The target is an N-acetylmuramoyl-L-alanine amidase from Bacillota.

Target sequence: MLEPTITDYGLEFGYLEPRDVTDQIVIHHTGNPTDDDLSAEEIHESHKAQGWSGIGYHFVIRKDGTIERGRPMDTIGAHAYGENSHTIGIHVCGNFDIAEPTDAQIESCSVLVQWLALIYGLEINDATVVGHCDLMATACPGENLYRQLGKIRGKANWYEQNYNEDGEYIG

Starting nanobody: EVQLVESGGGLVQPGGSLTLSCAASGFTFSDYDMAWYRQAPGKKRELVAFIDYEGDTFYMDSVKGRFTISRDNAKNSVYLQMNSLRAEDTAVYYCAAEGHYRERSSWGQGTLVTVSS

The predicted pose of the binder on its target:
Amino acid sequence: MLEPTITDYGLEFGYLEPRDVTDQIVIHHTGNPTDDDLSAEEIHESHKAQGWSGIGYHFVIRKDGTIERGRPMDTIGAHAYGENSHTIGIHVCGNFDIAEPTDAQIESCSVLVQWLALIYGLEINDATVVGHCDLMATACPGENLYRQLGKIRGKANWYEQNYNEDGEYIG
Amino acid sequence: EVQLVESGGGLVQPGGSLTLSCAASGFTFSDYDMAWYRQAPGKKRELVAFIDYEGDTFYMDSVKGRFTISRDNAKNSVYLQMNSLRAEDTAVYYCAAEGHYRERSSWGQGTLVTVSS
């Protein structure tokens, strides 16, 4: 597997529960009225201000493709009501009803998805790597990102095929 | 009903060429990403080539430079041109339409490609 470089701001959380099963990776966008590029720190402070333990997403992907750590990946998130106990949440910065995801965001999302899929023993397909709107009535992750999920899954499968378990290129 | 029908498979010698075709019906073809996958006996299904709804492509490294995916939205068809075939390309090849917001991913029944010296 190709391990992504993950920026970690050392975010501190209130009480968190372990997540015992992970069977889906859920793709989100910011969805603010503007096409914002928010850091994991900014989202963390916003979610704490709402009374949460901290950022509800496990990872944040910035407009330049930087992957930032959110909530510890083995804990229950707060990103998909009713689905948090079995899912990992990836936040892709932007409003993808009005803007396109960057090539860097697509690439980083693909690397992160293949890494998570290997860790949790998931086959990468449309049942395991989904948009928020596949689970409930919402516009998230925005049509422009949602239409890229096939490419993200395809590239994630390419990374899985071309890197061994020690992270060495074999293609 | 979504249908994907592959054709063009067969027996070919190493170094030979084949063109696979996939005819699609039952959905708005121009809105979907398309892909070719393959599966050899006893092996995992693997992605071979991908083409998105805008025509952007990417390939598994072992076929890059030898295989070309293309689409014809007017004919609701996707193609895989396979050149310089090798024994390790022997597999059942599947056409796939990648899932959209309202529809699940769909697969054809497959077409066998055998590369034998």

All structures and outcomes here are computed predictions, untested by experiment.

The first step, Glu98→Asp + Tyr101→Asn (numbered sequentially along the nanobody), gave a stronger predicted binder than the starting design. Glu98 had only grazed the target's Gly150 and Arg153, whereas the shorter Asp98 rested against the glycine and formed a salt bridge with the arginine. That pairing may have outweighed losing Tyr101's packing against target Cys133 and Tyr146. This variant became the reference, the design on which further substitutions were made.

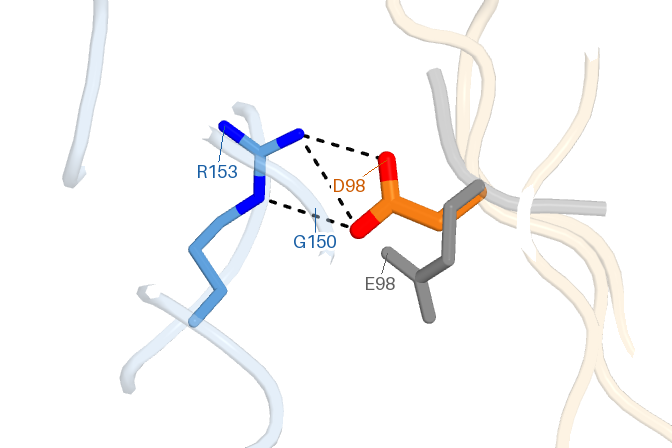
Glu98→Asp beside target Gly150 and Arg153, with the old side chain gray, the new one orange and target residues blue. Throughout, dashed lines are the polar contacts of just the one model drawn; a bond that most other predictions lack is treated as absent in the text.

The binder with Phe58→Glu + Asp98→Leu was predicted to underperform the reference badly. It could not be placed reliably, but the substitutions removed both the ring lying against target Gly154, Lys155 and Trp158 and the charge paired with Arg153.

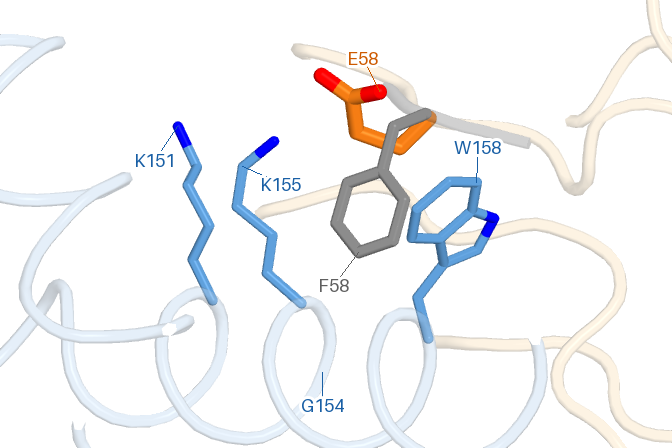
Phe58→Glu, laid onto the earlier pose, near target Gly154, Lys155 and Trp158.

Relative to the reference, Tyr53→Asp + His100→Gly greatly weakened the modelled association. Both original rings had leaned on target Arg147, and His100 also on Tyr146. Losing that cover may explain why no dependable complex emerged.

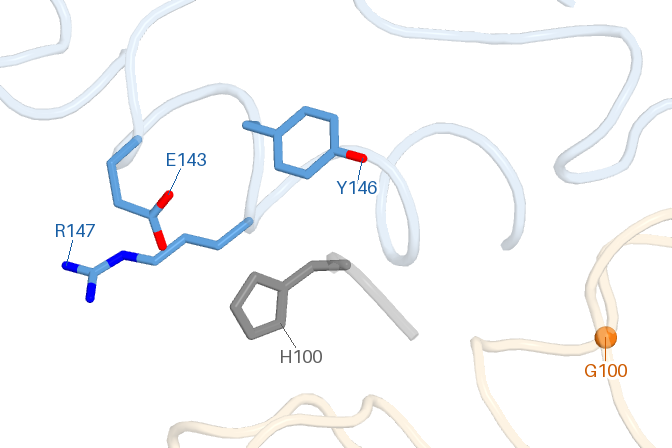
His100→Gly, laid onto the earlier pose, near target Tyr146 and Arg147.

Tyr32→His + Asn101→Arg made a far stronger predicted binder. Asn101 had scarcely reached target Tyr146; Arg101 packed against it, made a backbone hydrogen bond to it and paired with target Glu143. Arginine plausibly suited this spot because its long stem can lie along a ring while its tip reaches an acid. Elsewhere, binder Asp31 and His100 gained hydrogen bonds to target Arg147, and binder Arg104 a salt bridge to target Asp126. Position 32 had no stable contact in either form, though an indirect contribution remained possible. Both substitutions entered the reference.

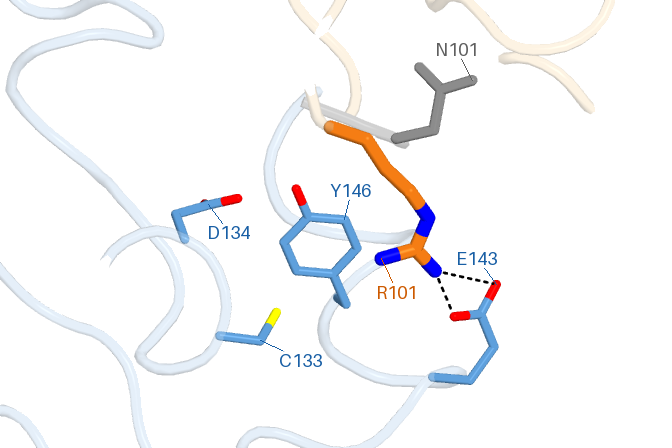
Asn101→Arg among target Cys133, Asp134, Glu143 and Tyr146.

With Tyr53→Trp + Arg104→Ile, the binder fell far below the reference in predicted binding. Tryptophan kept the packing against target Arg147, but isoleucine could not keep the salt bridge to target Asp126, and binder His100 lost its hydrogen bond to Arg147. These polar losses were the likelier cause.

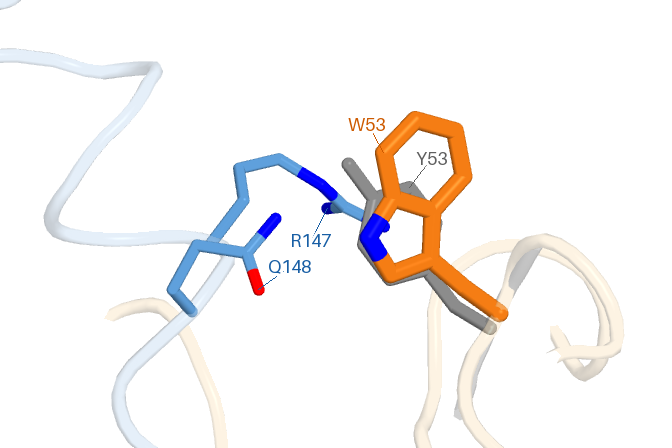
Tyr53→Trp beside target Arg147 and Gln148.

Phe50→Gln + Asp98→Asn sharply weakened the computed association. Phe50 had covered target Gly150, Lys151 and Gly154, where the glycines leave a flat helix surface suited to a ring. The new geometry was uncertain, but two neutral amides probably replaced neither that packing nor the salt bridge to target Arg153.

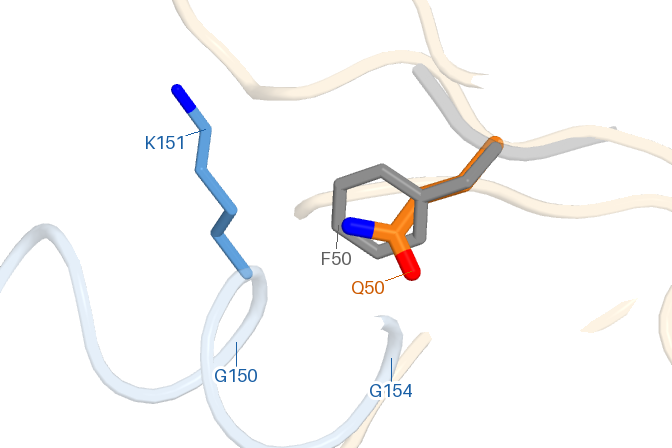
Phe50→Gln, laid onto the earlier pose, near target Gly150, Lys151 and Gly154.

The next step, Phe58→His + Tyr59→Asn, yielded a much weaker predicted binder, with no trustworthy placement. Tyr59 had bonded to target Trp158 through its backbone, which asparagine also has, so the smaller, more polar ring at 58 or a disturbed local structure may have been responsible.

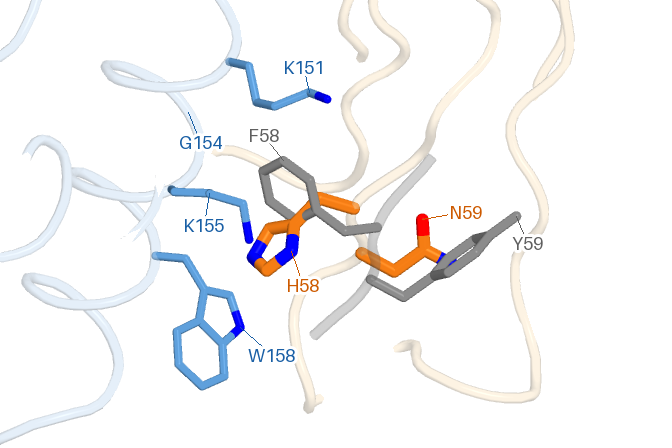
Phe58→His + Tyr59→Asn near target Gly154, Lys155 and Trp158.

The binder carrying Gly99→Arg + Ser105→Arg was expected to trail the reference by a wide margin. Ser105 had hydrogen-bonded to target Asp126 through both backbone and side chain. Although arginine complements that acid in charge, two bulky residues may not have fitted; the model settled on no clear arrangement.

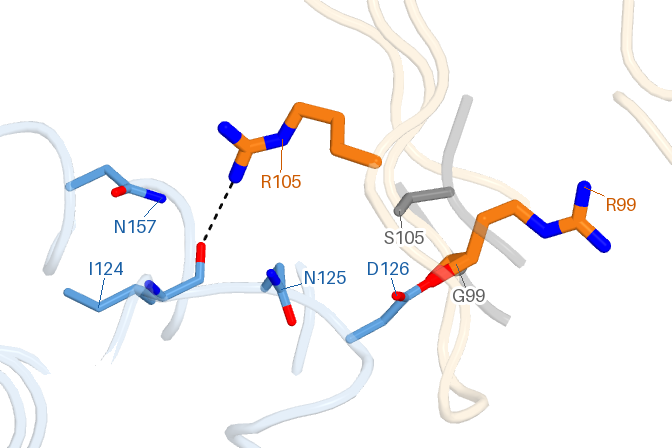
Gly99→Arg + Ser105→Arg near target Asn125, Asp126 and Asn157.

Against the reference, Asp33→Asn + Phe50→Tyr greatly reduced predicted binding. The old pair had contacted target Gly150 and Lys151. Both new side chains hydrogen-bonded to the backbone of target Arg147, the binder shifted, and its Leu47 lost hold of target Trp158 and Gln161. New bonds apparently did not repay the displacement.

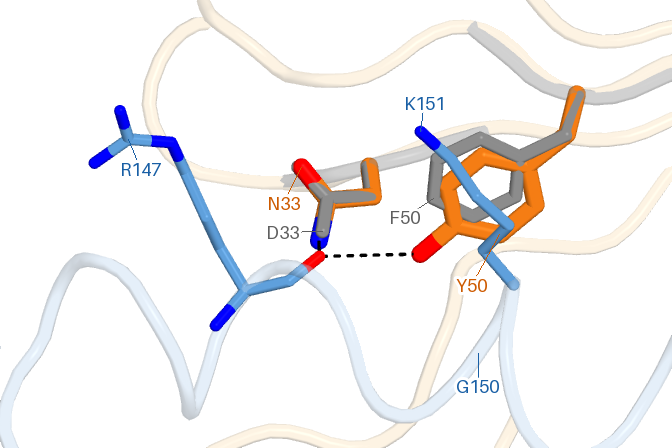
Asp33→Asn + Phe50→Tyr near target Arg147, Gly150 and Lys151, with the old binder laid onto the new pose.

Phe58→Tyr + Arg104→Lys produced a far weaker binder in the model. No reliable structure showed why such conservative changes cost so much. The added hydroxyl might have crowded the target helix, or lysine might have paired less well with target Asp126.

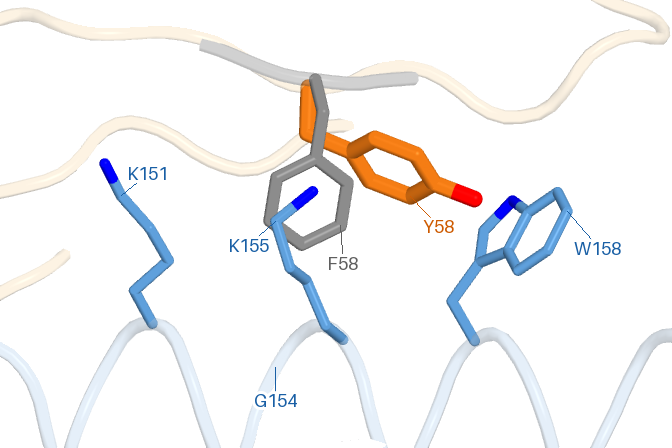
Phe58→Tyr, laid onto the earlier pose, near target Gly154, Lys155 and Trp158.

The binder with Phe58→Glu + Arg101→Phe was computed to lag far behind the reference. Its position was unresolved, but it put a charge where a ring had met target Trp158, and a ring where a charge had met target Glu143.

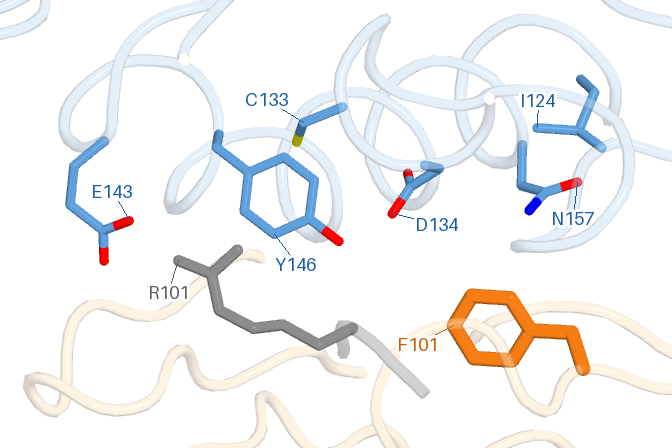
Arg101→Phe, laid onto the earlier pose, near target Glu143 and Tyr146.

Gly99→Ile + His100→Gln markedly weakened the predicted association. Ile99, like glycine, only brushed target Asp126. Gln100 engaged target Tyr146 but lacked histidine's grip on Arg147, and binder Arg101 lost its salt bridge to target Glu143, suggesting that the disturbance spread along the loop.

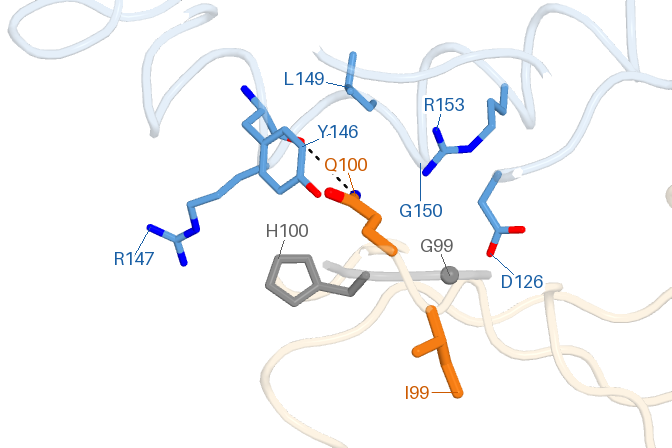
Gly99→Ile + His100→Gln near target Asp126, Tyr146 and Arg147.

As a variant of the reference, Tyr53→Glu + Arg101→Phe was a much weaker predicted binder and found no convincing orientation. Any attraction between glutamate and target Arg147 seemingly failed to offset losing the tyrosine's packing and the arginine's pairing with target Glu143.

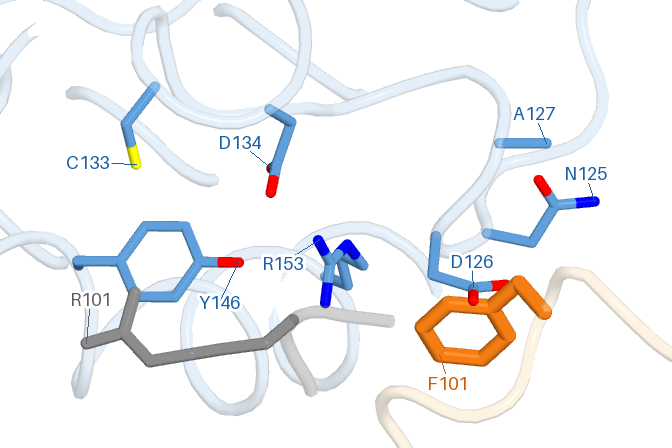
Arg101→Phe, laid onto the earlier pose, near target Cys133, Asp134 and Tyr146.

With Asp56→Gly + Phe58→Tyr, predicted binding fell well short of the reference. Glycine removed the acid paired with target Lys151, and tyrosine again altered the ring beside target Trp158. The complex was too uncertain to apportion the large loss.

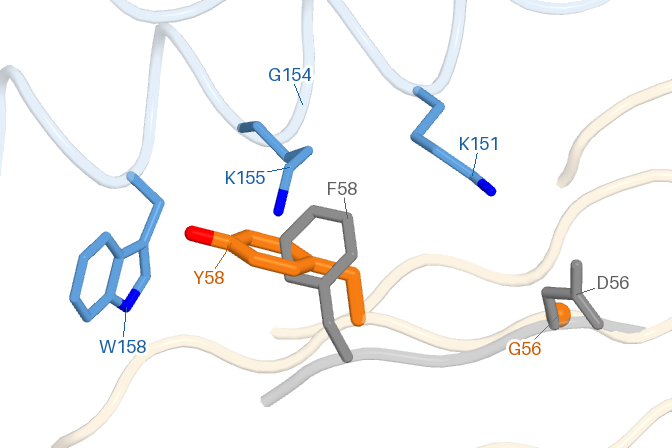
Asp56→Gly + Phe58→Tyr near target Lys151, Lys155 and Trp158.

Relative to the reference, Tyr53→Trp + Glu54→Asn strengthened the modelled association. Trp53 still lay against target Arg147 and added a hydrogen bond to its backbone, as an indole NH can, while position 54 gave up only a faint contact with target Gln148. Both substitutions were carried forward. Tryptophan's earlier setback therefore probably owed more to the accompanying Arg104→Ile.

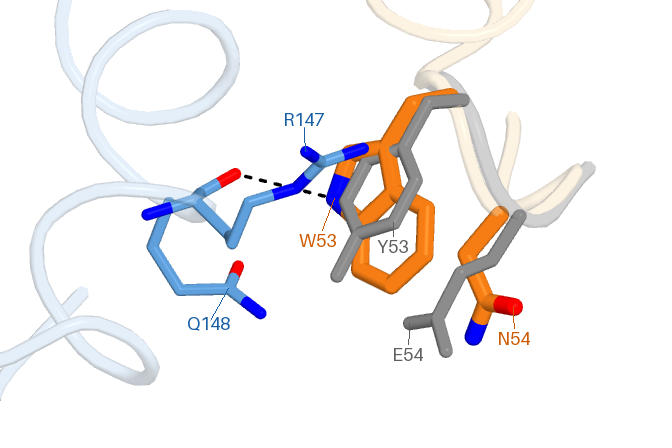
Tyr53→Trp + Glu54→Asn beside target Arg147 and Gln148.

Phe50→Leu + Asp98→Glu gave a far weaker predicted binder, without a credible docked structure. Hydrophobicity and charge were conserved, so shape probably mattered: leucine lacks a flat face for the target's glycines, and glutamate at 98 had hardly engaged target Arg153 in the starting design.

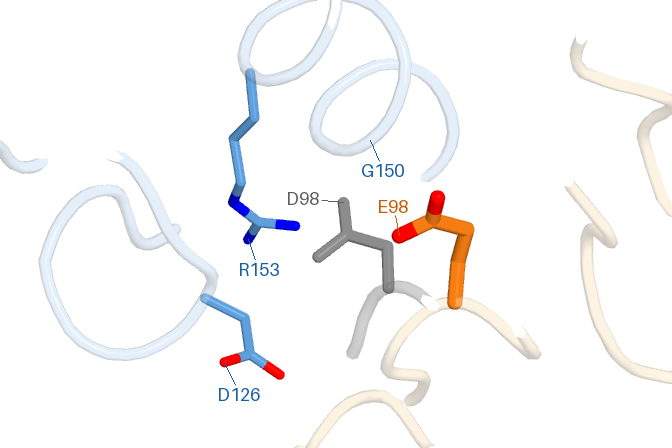
Asp98→Glu near target Asp126, Gly150 and Arg153.

The binder with Phe50→Trp + Asp56→Tyr roughly matched the reference in predicted binding. Trp50 still covered target Gly150 and Gly154. Tyr56 traded the salt bridge with target Lys151 for packing against Lys151 and Lys155 and a hydrogen bond to the latter. The exchanges seemed to balance, and the reference was retained.

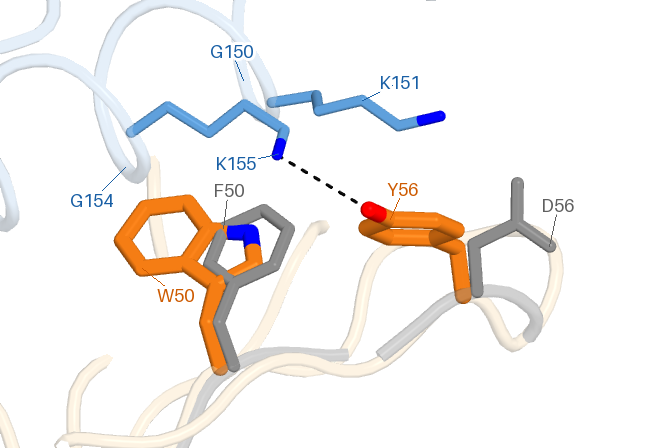
Phe50→Trp + Asp56→Tyr near target Gly150, Lys151, Gly154 and Lys155.

The best design, predicted to bind far better than the start, carried Tyr32→His + Tyr53→Trp + Glu54→Asn + Glu98→Asp + Tyr101→Arg.

Final nanobody: EVQLVESGGGLVQPGGSLTLSCAASGFTFSDHDMAWYRQAPGKKRELVAFIDWNGDTFYMDSVKGRFTISRDNAKNSVYLQMNSLRAEDTAVYYCAADGHRRERSSWGQGTLVTVSS

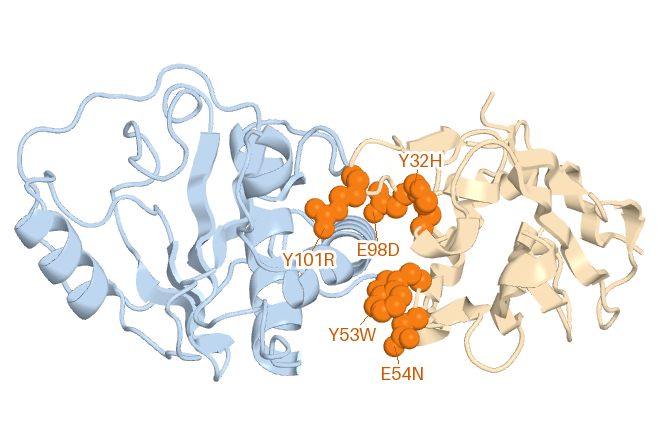
The final complex, with the target pale blue, the binder pale orange and side chains that differ from the start as orange spheres.

Because substitutions came in pairs, preferences at single positions remained inferences. The predictions favored aromatic binder residues along the target's helical face: phenylalanine at 50 over Gly150 and Gly154 (or tryptophan, alongside Tyr56), phenylalanine at 58 beside Trp158, and tryptophan at 53 and histidine at 100 against Arg147. Around these they favored matched polar partners, with binder Asp98 meeting target Arg153, binder Arg101 meeting Glu143, binder Asp52 and Asp56 meeting Lys151, and binder Ser105 meeting Asp126. They disfavored variants that replaced Phe58, even with tyrosine, put glutamine, leucine or tyrosine at 50, added bulk at 99 and 105, or gave up Asp98, His100, Arg101 or Arg104.